# Tuning a nanobody against a bacterial FeoA-like protein

Target, a ferrous iron transporter FeoA-like domain-containing protein: MKKSNITAEKQLLLKKLSMANSGDEGRIVSVHGDNRFLSRITSMGLTIGSAINVIQNENKRPILVHARDTMIAINRKECEKILLEVMEK

Starting nanobody: QVQLVESGGALVQPGGSLRLSCAASGFDPSIFIVRWYRQAPGKEREWVAGMRSIDDSTSYEDSVKGRFTISRDDARNTVYLQMNSLKPEDTAVYYCNVNHVKNYWGQGTQVTVSS

Predicted structure:
């Protein structure tokens, strides 16, 4: 018997990837941008519904994420265009 | 300029029903998480129910499961909490919360369940 998803729904937060913390685990729920950006993000396997782990978000460096066994560095301006659904820990 | 306004709170007898509304204005995002909270006198605010706009999945605090139902009407930018089989323990101020990066709160609506 599944415990209630009270924790999941209660603890879920929508964050921009640019504001995510190291260790955040989430799913992409929105990506905005021009066609060039969308094509590039999609080619890296980052689409709506993709699970990602935020590995590193430090200072003014690109944000490092892990998705589908791949480590991907995404610059901060692009991370402002990606919305995650994250479980608050 | 986001405003959330709860309404529908009333005095009702045990076993009765009420439907609360949470109307949003100035809120455009289609992706959000809506939650209902309640606060009884002298107690901390507690989570009651939640819904993800992405897939309309819902969850409920154990004490309200089967009695309360959260739903929404996109055309009216409004979220509802249908409350059935009300008990005196449900007496509280009910608050709507919407999360989209920021958290937005309404002012609350009073529900009183008493003989």
């Amino acid at each position: 018997m599944k415990k209630s998803n009270i924790t999941a729904e209660k603890q879920l937060l929508l964050k921009k990837l640019s504001m995510a913390n190291s260790g955040d685990e989430g799913r992409i729920v929105s990506v905005h941008g021009d066609n060039r950006f969308l094509s590039r993000i999609t080619s890296m396997g980052l689409t709506i519904g993709s699970a990602i782990n935020v590995i590193q978000n430090e200072n003014k460096r690109p944000i490092l994420v892990h998705a589908r066994d791949t480590m991907i560095a995404i610059n901060r301006k692009e991370c402002e265009k990606i919305l995650l659904e994250v479980m608050e820990k | 300029q986001v405003q959330l306004v709860e309404s529908g709170g009333a005095l009702v007898q045990p076993g009765g029903s009420l439907r609360l509304s949470c109307a949003a204005s100035g809120f455009d995002p289609s992706i959000f998480i809506v939650r209902w909270y309640r606060q009884a006198p002298g107690k901390e605010r507690e989570w009651v129910a939640g819904m993800r706009s992405i897939d309309d999945s819902t969850s409920y605090e154990d004490s309200v499961k089967g009695r309360f139902t959260i739903s929404r009407d996109d055309a009216r930018n409004t979220v509802y909490l249908q409350m059935n089989s009300l008990k005196p323990e449900d007496t509280a101020v009910y608050y709507c919360n919407v999360n989209h990066v920021k958290n937005y709160w309404g002012q609350g609506t009073q529900v009183t369940v008493s003989s």

The site centers on the target's Leu12–Lys16 strand, flanked by Glu9 and Lys10 in a helix and by Val29 and Glu85 in other strands. Nothing here has been made or assayed; all structures and outcomes are computed. Numbering is sequential along each chain, and residues belong to the binder unless marked as the target's.

## CDR1, CDR3 and the target strand

Trial 1 makes F32Y and H100F. Phe32 grazes target Leu14, and His100 grazes target Leu14 and Leu83. Judged against the start, the pair confers diminished predicted binding. Phe100 and Ile31 now rest on target Leu83, so the contacts do not explain the loss.

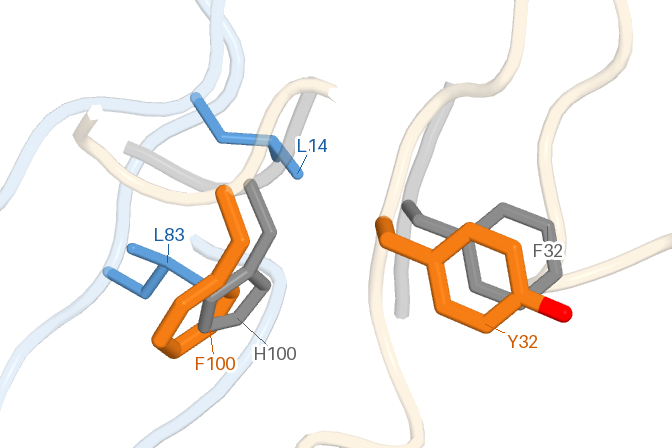
H100F and F32Y near target Leu14 and Leu83, with old side chains gray, new ones orange and target residues blue. Here and below, any dashes link polar atoms that lie close in one sampled model; the discussion ignores those that don't recur across predictions.

Trial 2 alters the binder by V34A, I54L, H100Y and V101L. Val34 has no lasting contact, Ile54 lies on target Val29, His100 is peripheral, and Val101 pairs its backbone with target Leu14. The modelled grip tightens, making this the best design so far. Leu101 keeps that hydrogen bond and reaches target Lys15 and Lys16, whose aliphatic stems plausibly suit a longer hydrophobe, though no substitution is isolated.

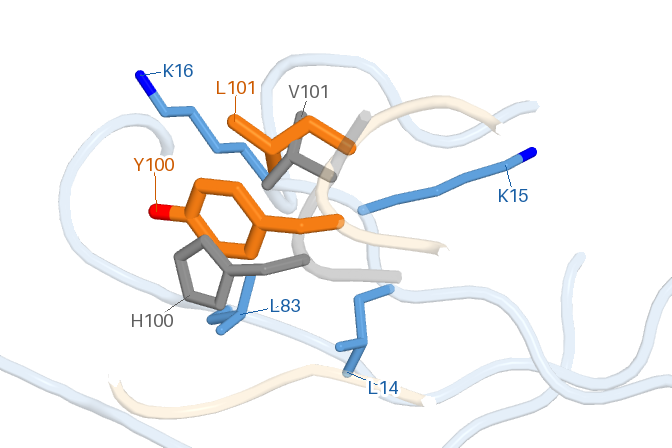
V101L and H100Y with target Leu14, Lys15, Lys16 and Leu83.

Trial 3 combines I33L, T58N, Y100W and L101F. Ile33 covers target Leu12–Leu14, Leu101 holds the strand just beyond, and Thr58 and Tyr100 touch only lightly. The set makes for a far worse predicted binder and is dropped. No reliable pose emerges, leaving the cause open.

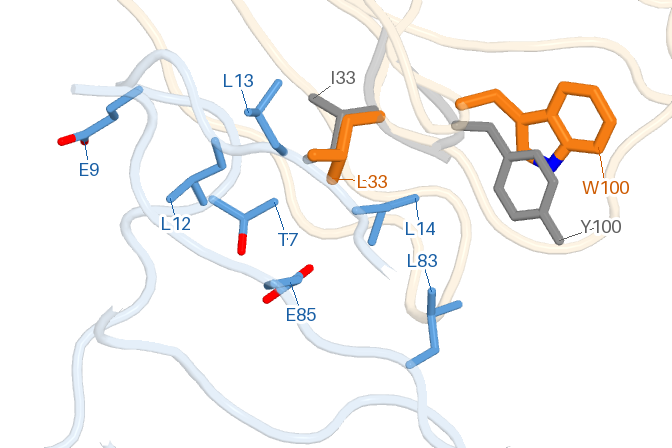
I33L and Y100W with target Leu12–Leu14 and Leu83.

Trial 4 makes R35W and S59N. Arg35 hydrogen-bonds to the backbone of target Glu9, Lys10 and Leu12, while Ser59 meets target Asn5, Ile6 and Glu9. When these are introduced, the computed complex is far weaker, with no dependable pose, and neither is kept. Tryptophan probably cannot replace arginine's array of hydrogen-bond donors.

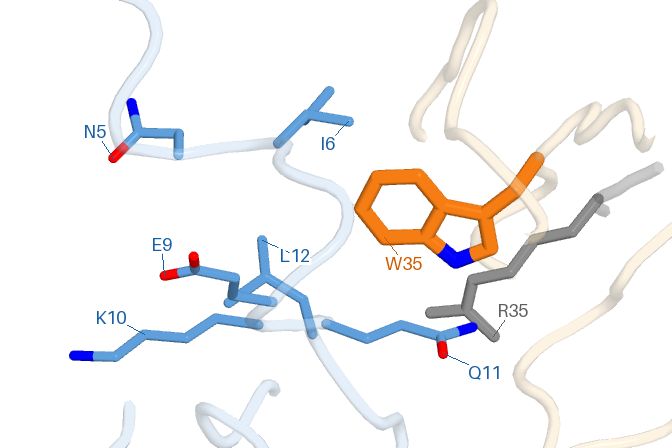
R35W with target Glu9–Leu12.

Trial 5 makes D28T, at a position without steady contact, and I54L's reverse, L54I, over target Val29. Judged against the best design so far, they confer essentially no change in predicted binding and are not adopted. Ile54 still covers target Val29, which apparently accepts either isomer.

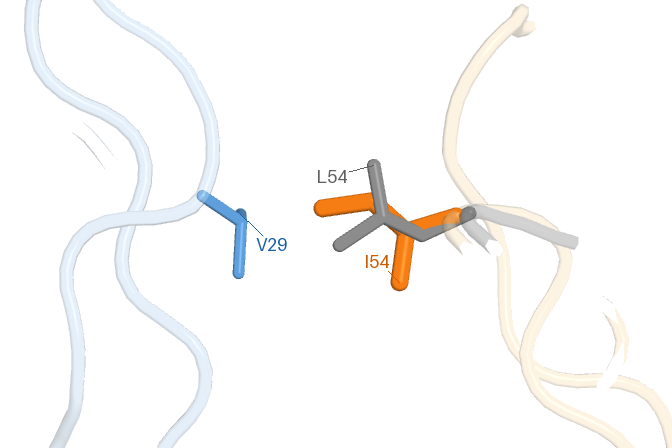
L54I with target Val29.

Trial 6 alters the binder by I31Y, T58H, S59Y and N99L. Ile31 sits on target Leu14, Val29 and Leu83; Thr58 and Ser59 face target Glu9; Asn99 lies on target Leu13 and bonds to target Leu14's backbone. The expected grip loosens greatly, and the set is dropped. Without a trustworthy pose, crowding and lost hydrogen bonds are only guesses.

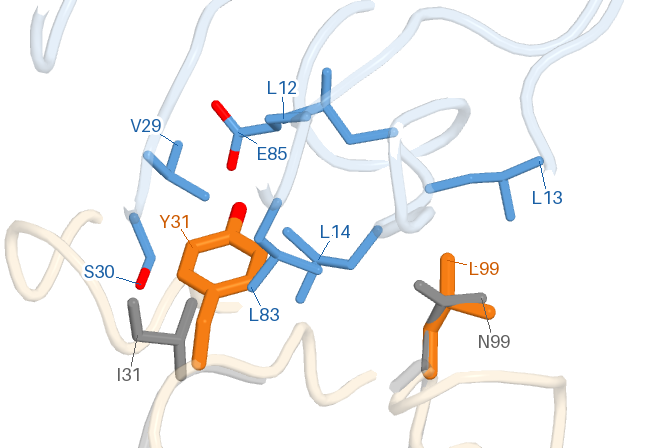
I31Y and N99L, laid onto the earlier pose, with target Leu13, Leu14 and Val29.

Trial 7 makes R52K and L101F. Arg52 lies along target Glu9, Leu12 and Glu85, salt-bridging the last, and Leu101 holds the strand. The pair makes for a far worse modelled binder and is dropped. Lys52 keeps the bridge but no longer packs against target Glu85. Phe101 adds packing on target Leu14 and Leu83 yet loses its backbone bond, and Ile31 leaves target Leu83. The ring may be displacing its neighbors.

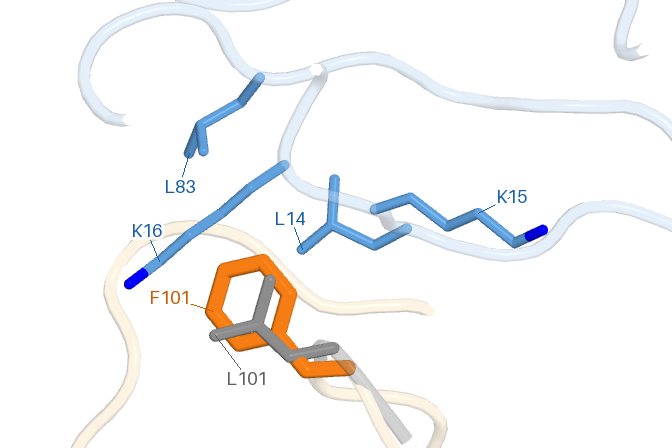
L101F with target Leu14–Lys16 and Leu83.

## Around target Glu9

Trial 8 makes D55G, T58G and S59G. Asp55 has no steady partner, Thr58 brushes target Asn5 and Glu9, and Ser59 hydrogen-bonds to both. With the glycines introduced, the predicted complex is tighter, and all are carried forward. Gly58 and Gly59 merely graze target Glu9, but Trp47 now packs against it. Arg52 approaches the like-charged target Arg27, Ile31 loses target Leu14 and Leu83, and Leu101 loses its backbone bond. These contacts hardly explain the gain; glycine may let CDR2 settle differently.

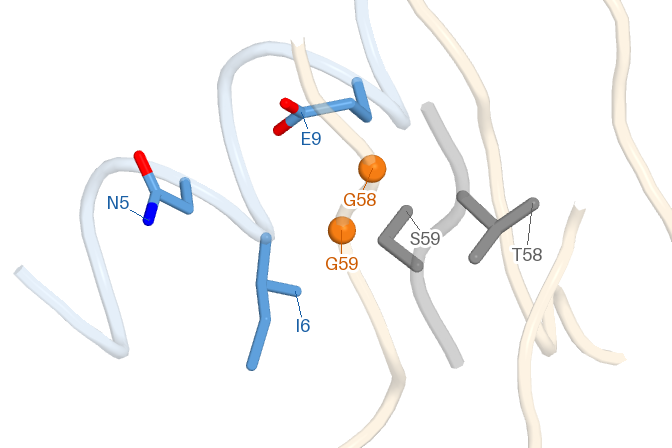
S59G and T58G with target Asn5, Ile6 and Glu9.

Trial 9 makes D28T and G58T. Asp28 has no steady contact, and Gly58 skims target Glu9. Judged against the best design so far, they confer improved predicted binding, and both stay. Contacts are unchanged. Threonine at 58 may steady the binder's own strand, although D28T could also contribute.

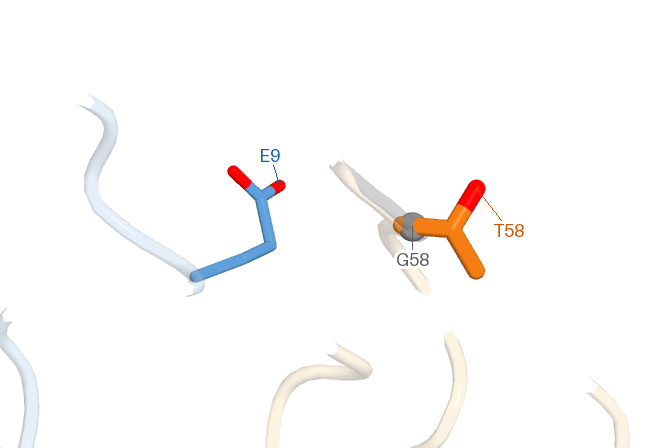
G58T with target Glu9.

Trial 10 alters the binder by I33N, S57R, N99G and L101V. Ser57 hydrogen-bonds to target Glu9, and the others line the target strand. The modelled grip loosens sharply, with no credible pose, and the set is dropped. Polar Asn33 is probably a poor match for the target's leucines.

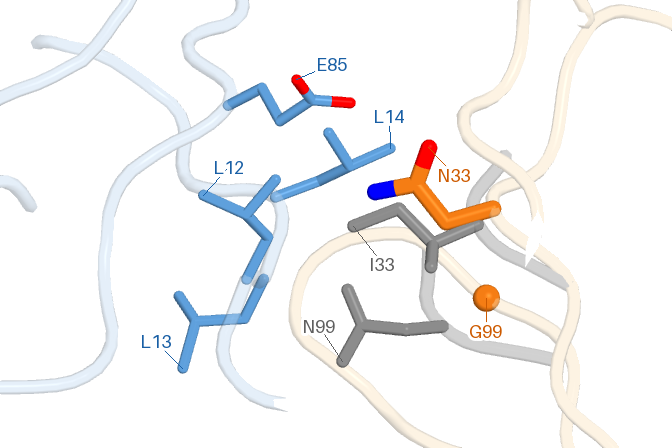
I33N and N99G, laid onto the earlier pose, with target Leu12–Leu14.

Trial 11 makes F32L and G50R, where the old residues brush target Leu14 and Glu9, respectively. This makes for a worse predicted binder and is not kept. Arg50 salt-bridges target Glu9, but Arg52 and Ser57 lose their hold on that glutamate, and Arg35 loses its bond to target Lys10. The new bridge seems to disrupt an existing network.

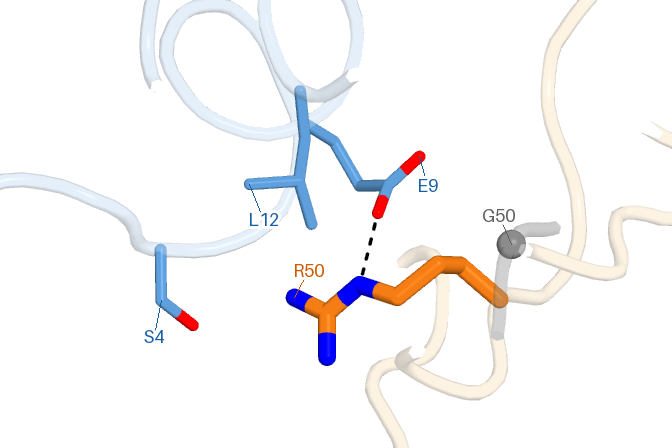
G50R with target Ser4, Glu9 and Leu12.

## Target Arg27, Glu85 and the neighboring leucines

Trial 12 combines I33L, R52Q, L54S and D56V. Ile33 covers the target's leucines, and Leu54 now lies on target Arg27, Val29 and Ile48. Arg52 and Asp56 salt-bridge target Glu85 and Arg27, respectively. When these substitutions are introduced, the computed complex is far weaker, and they are dropped. No pose is reliable, plausibly because both bridges and a hydrophobic anchor go at once.

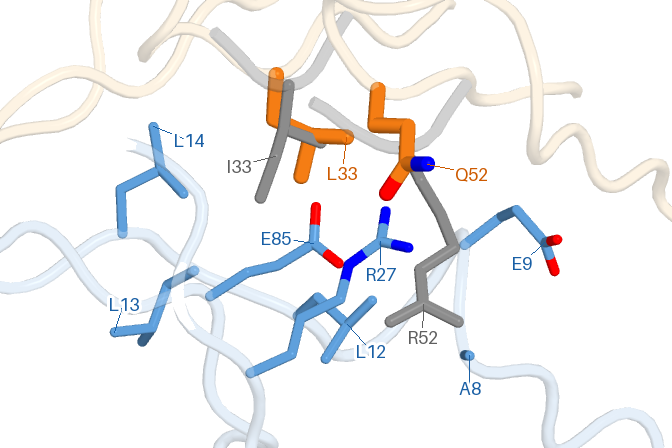
R52Q and I33L, laid onto the earlier pose, with target Leu12–Leu14, Arg27 and Glu85.

Trial 13 combines F32Q, R52K, N99R and L101F. Phe32 skims target Leu14, Arg52 bridges target Glu85, and Asn99 and Leu101 line the strand. Judged against the best design so far, the set confers greatly diminished predicted binding and is dropped. There is no dependable pose, but the pair shared with trial 7 is suspect.

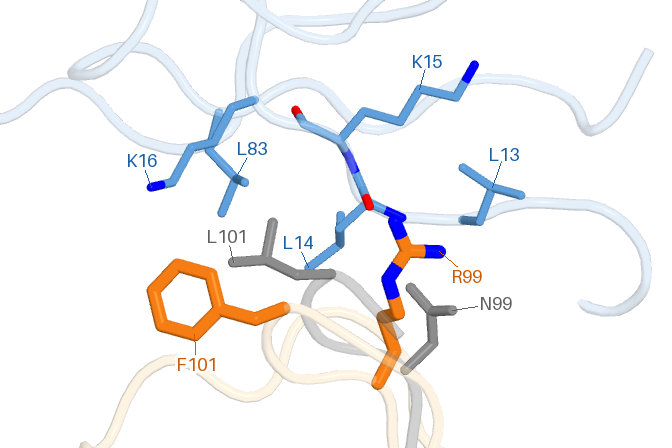
L101F and N99R, laid onto the earlier pose, with target Leu13–Lys16 and Leu83.

Trial 14 alters the binder by L54I, G55D, D56G and K102P. Leu54 and Asp56 both engage target Arg27; Gly55 and Lys102 lack steady contacts. The expected grip loosens greatly, and none is kept. Ile54 reaches only target Val29, Gly56 forms no bridge, and Ile33, Arg52 and Ser53 lose some packing. Since L54I is tolerated in trial 5, its companions or the altered loop may matter here.

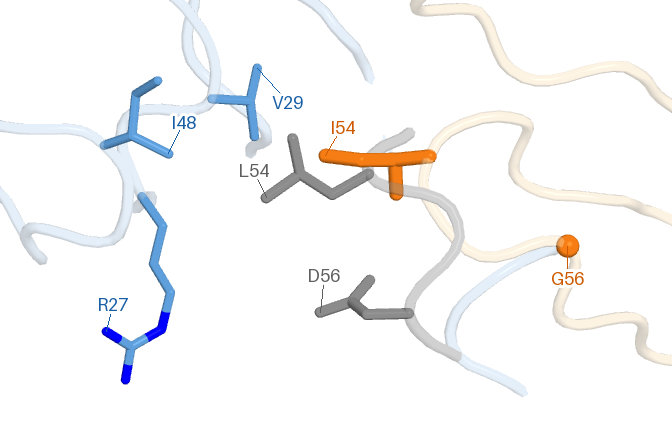
L54I and D56G with target Arg27, Val29 and Ile48.

Trial 15 makes F32R and T58A, at light contacts with target Leu14 and Glu9. This makes for a worse modelled binder and is dropped. The new residues touch just as lightly, but Leu54 loses target Arg27 and Ile48, and Asp56 loses its bridge, suggesting an indirect shift of CDR2.

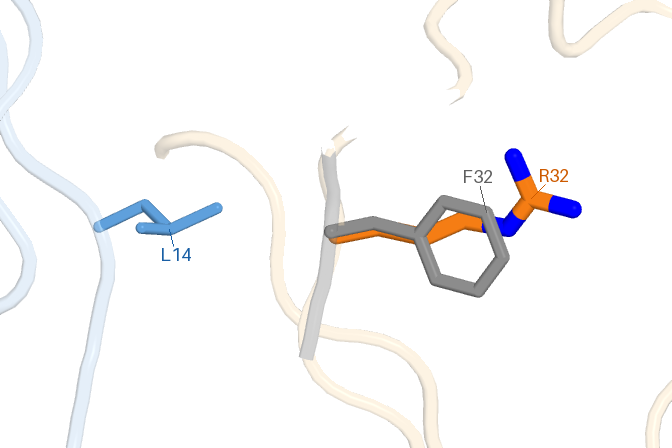
F32R with target Leu14.

Trial 16 combines R52W, L54F, D56E and S57D, replacing residues that hold target Glu85, Val29, Arg27 and Glu9. With these introduced, the predicted complex is far weaker, lacks a reliable pose, and is set aside. The aromatics may crowd the site, and Asp57 may repel target Glu9.

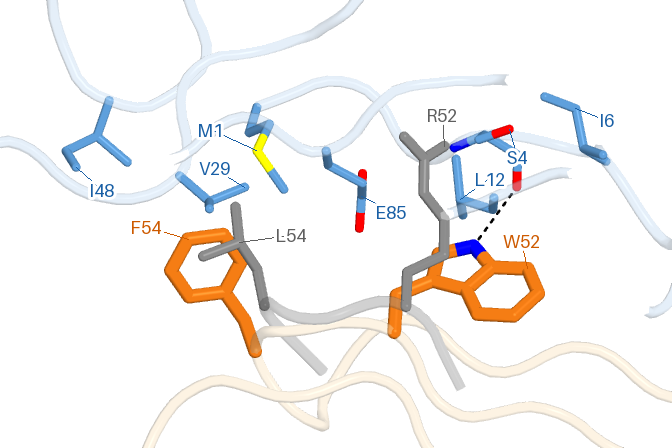
R52W and L54F with target Leu12, Val29, Ile48 and Glu85.

Trial 17 makes M51Y, S53K and N99M. Met51 grazes target Glu9, Ser53 touches target Leu14 and hydrogen-bonds to target Glu85, and Asn99 bonds to the strand's backbone. Judged against the best design so far, the set confers greatly diminished computed binding. Lys53 finds no steady partner, while Met99 lies on target Leu13 and Leu14 without the bond. Added packing, including Phe32's, apparently cannot replace those hydrogen bonds.

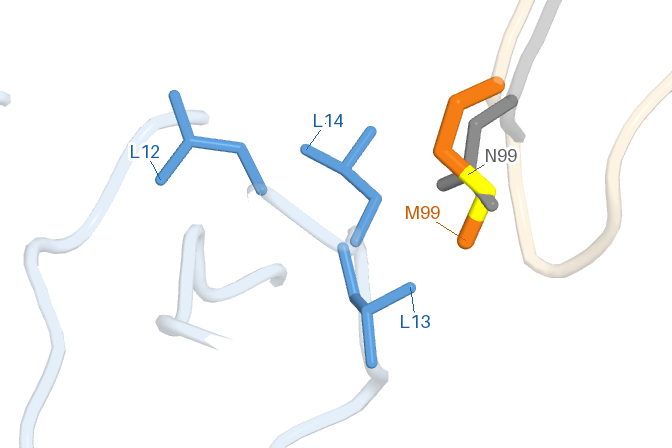
N99M with target Leu12–Leu14.

## The whole interface

The overall best comes from trial 9 and is predicted to bind far better than the start, in a confidently modelled pose. It carries D28T, V34A, I54L, D55G, S59G, H100Y and V101L.

Final sequence: QVQLVESGGALVQPGGSLRLSCAASGFTPSIFIARWYRQAPGKEREWVAGMRSLGDSTGYEDSVKGRFTISRDDARNTVYLQMNSLKPEDTAVYYCNVNYLKNYWGQGTQVTVSS

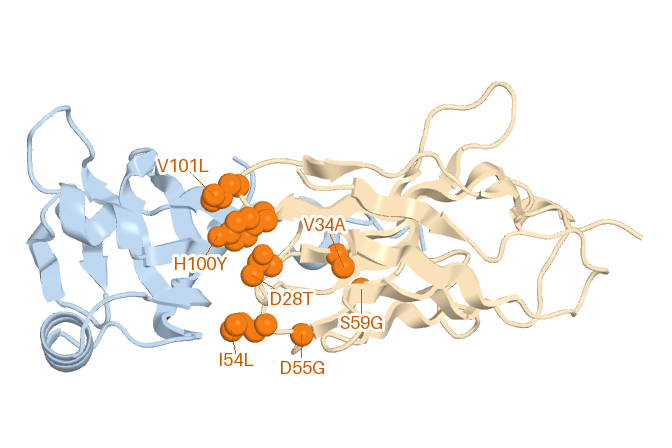
The final complex, with the target pale blue, the binder pale orange and side chains that differ from the start as orange spheres.

Because substitutions come in groups, preferences at single positions are inferences. The predictions favor medium aliphatic side chains on the target's nonpolar surfaces: Ile33 on target Leu12–Leu14, Ile31 and Leu54 around target Val29, and Leu101 along target Lys15 and Lys16. Tyr100 covers target Leu83, and Trp47 lies against target Glu9 and Lys10.

They also favor well-placed polar groups: Arg35 and Asn99 for the target backbone, Arg52 and Ser53 for target Glu85, Asp56 for target Arg27, and Ser57 for target Glu9. Glycines at 55 and 59, with Thr58, appear to suit CDR2.

They disfavor every variant that replaces Phe32, Ile33, Arg35, Arg52 or Asn99, or puts phenylalanine at 101. Above all, they argue against adding bulk or a salt bridge at the expense of the existing polar network.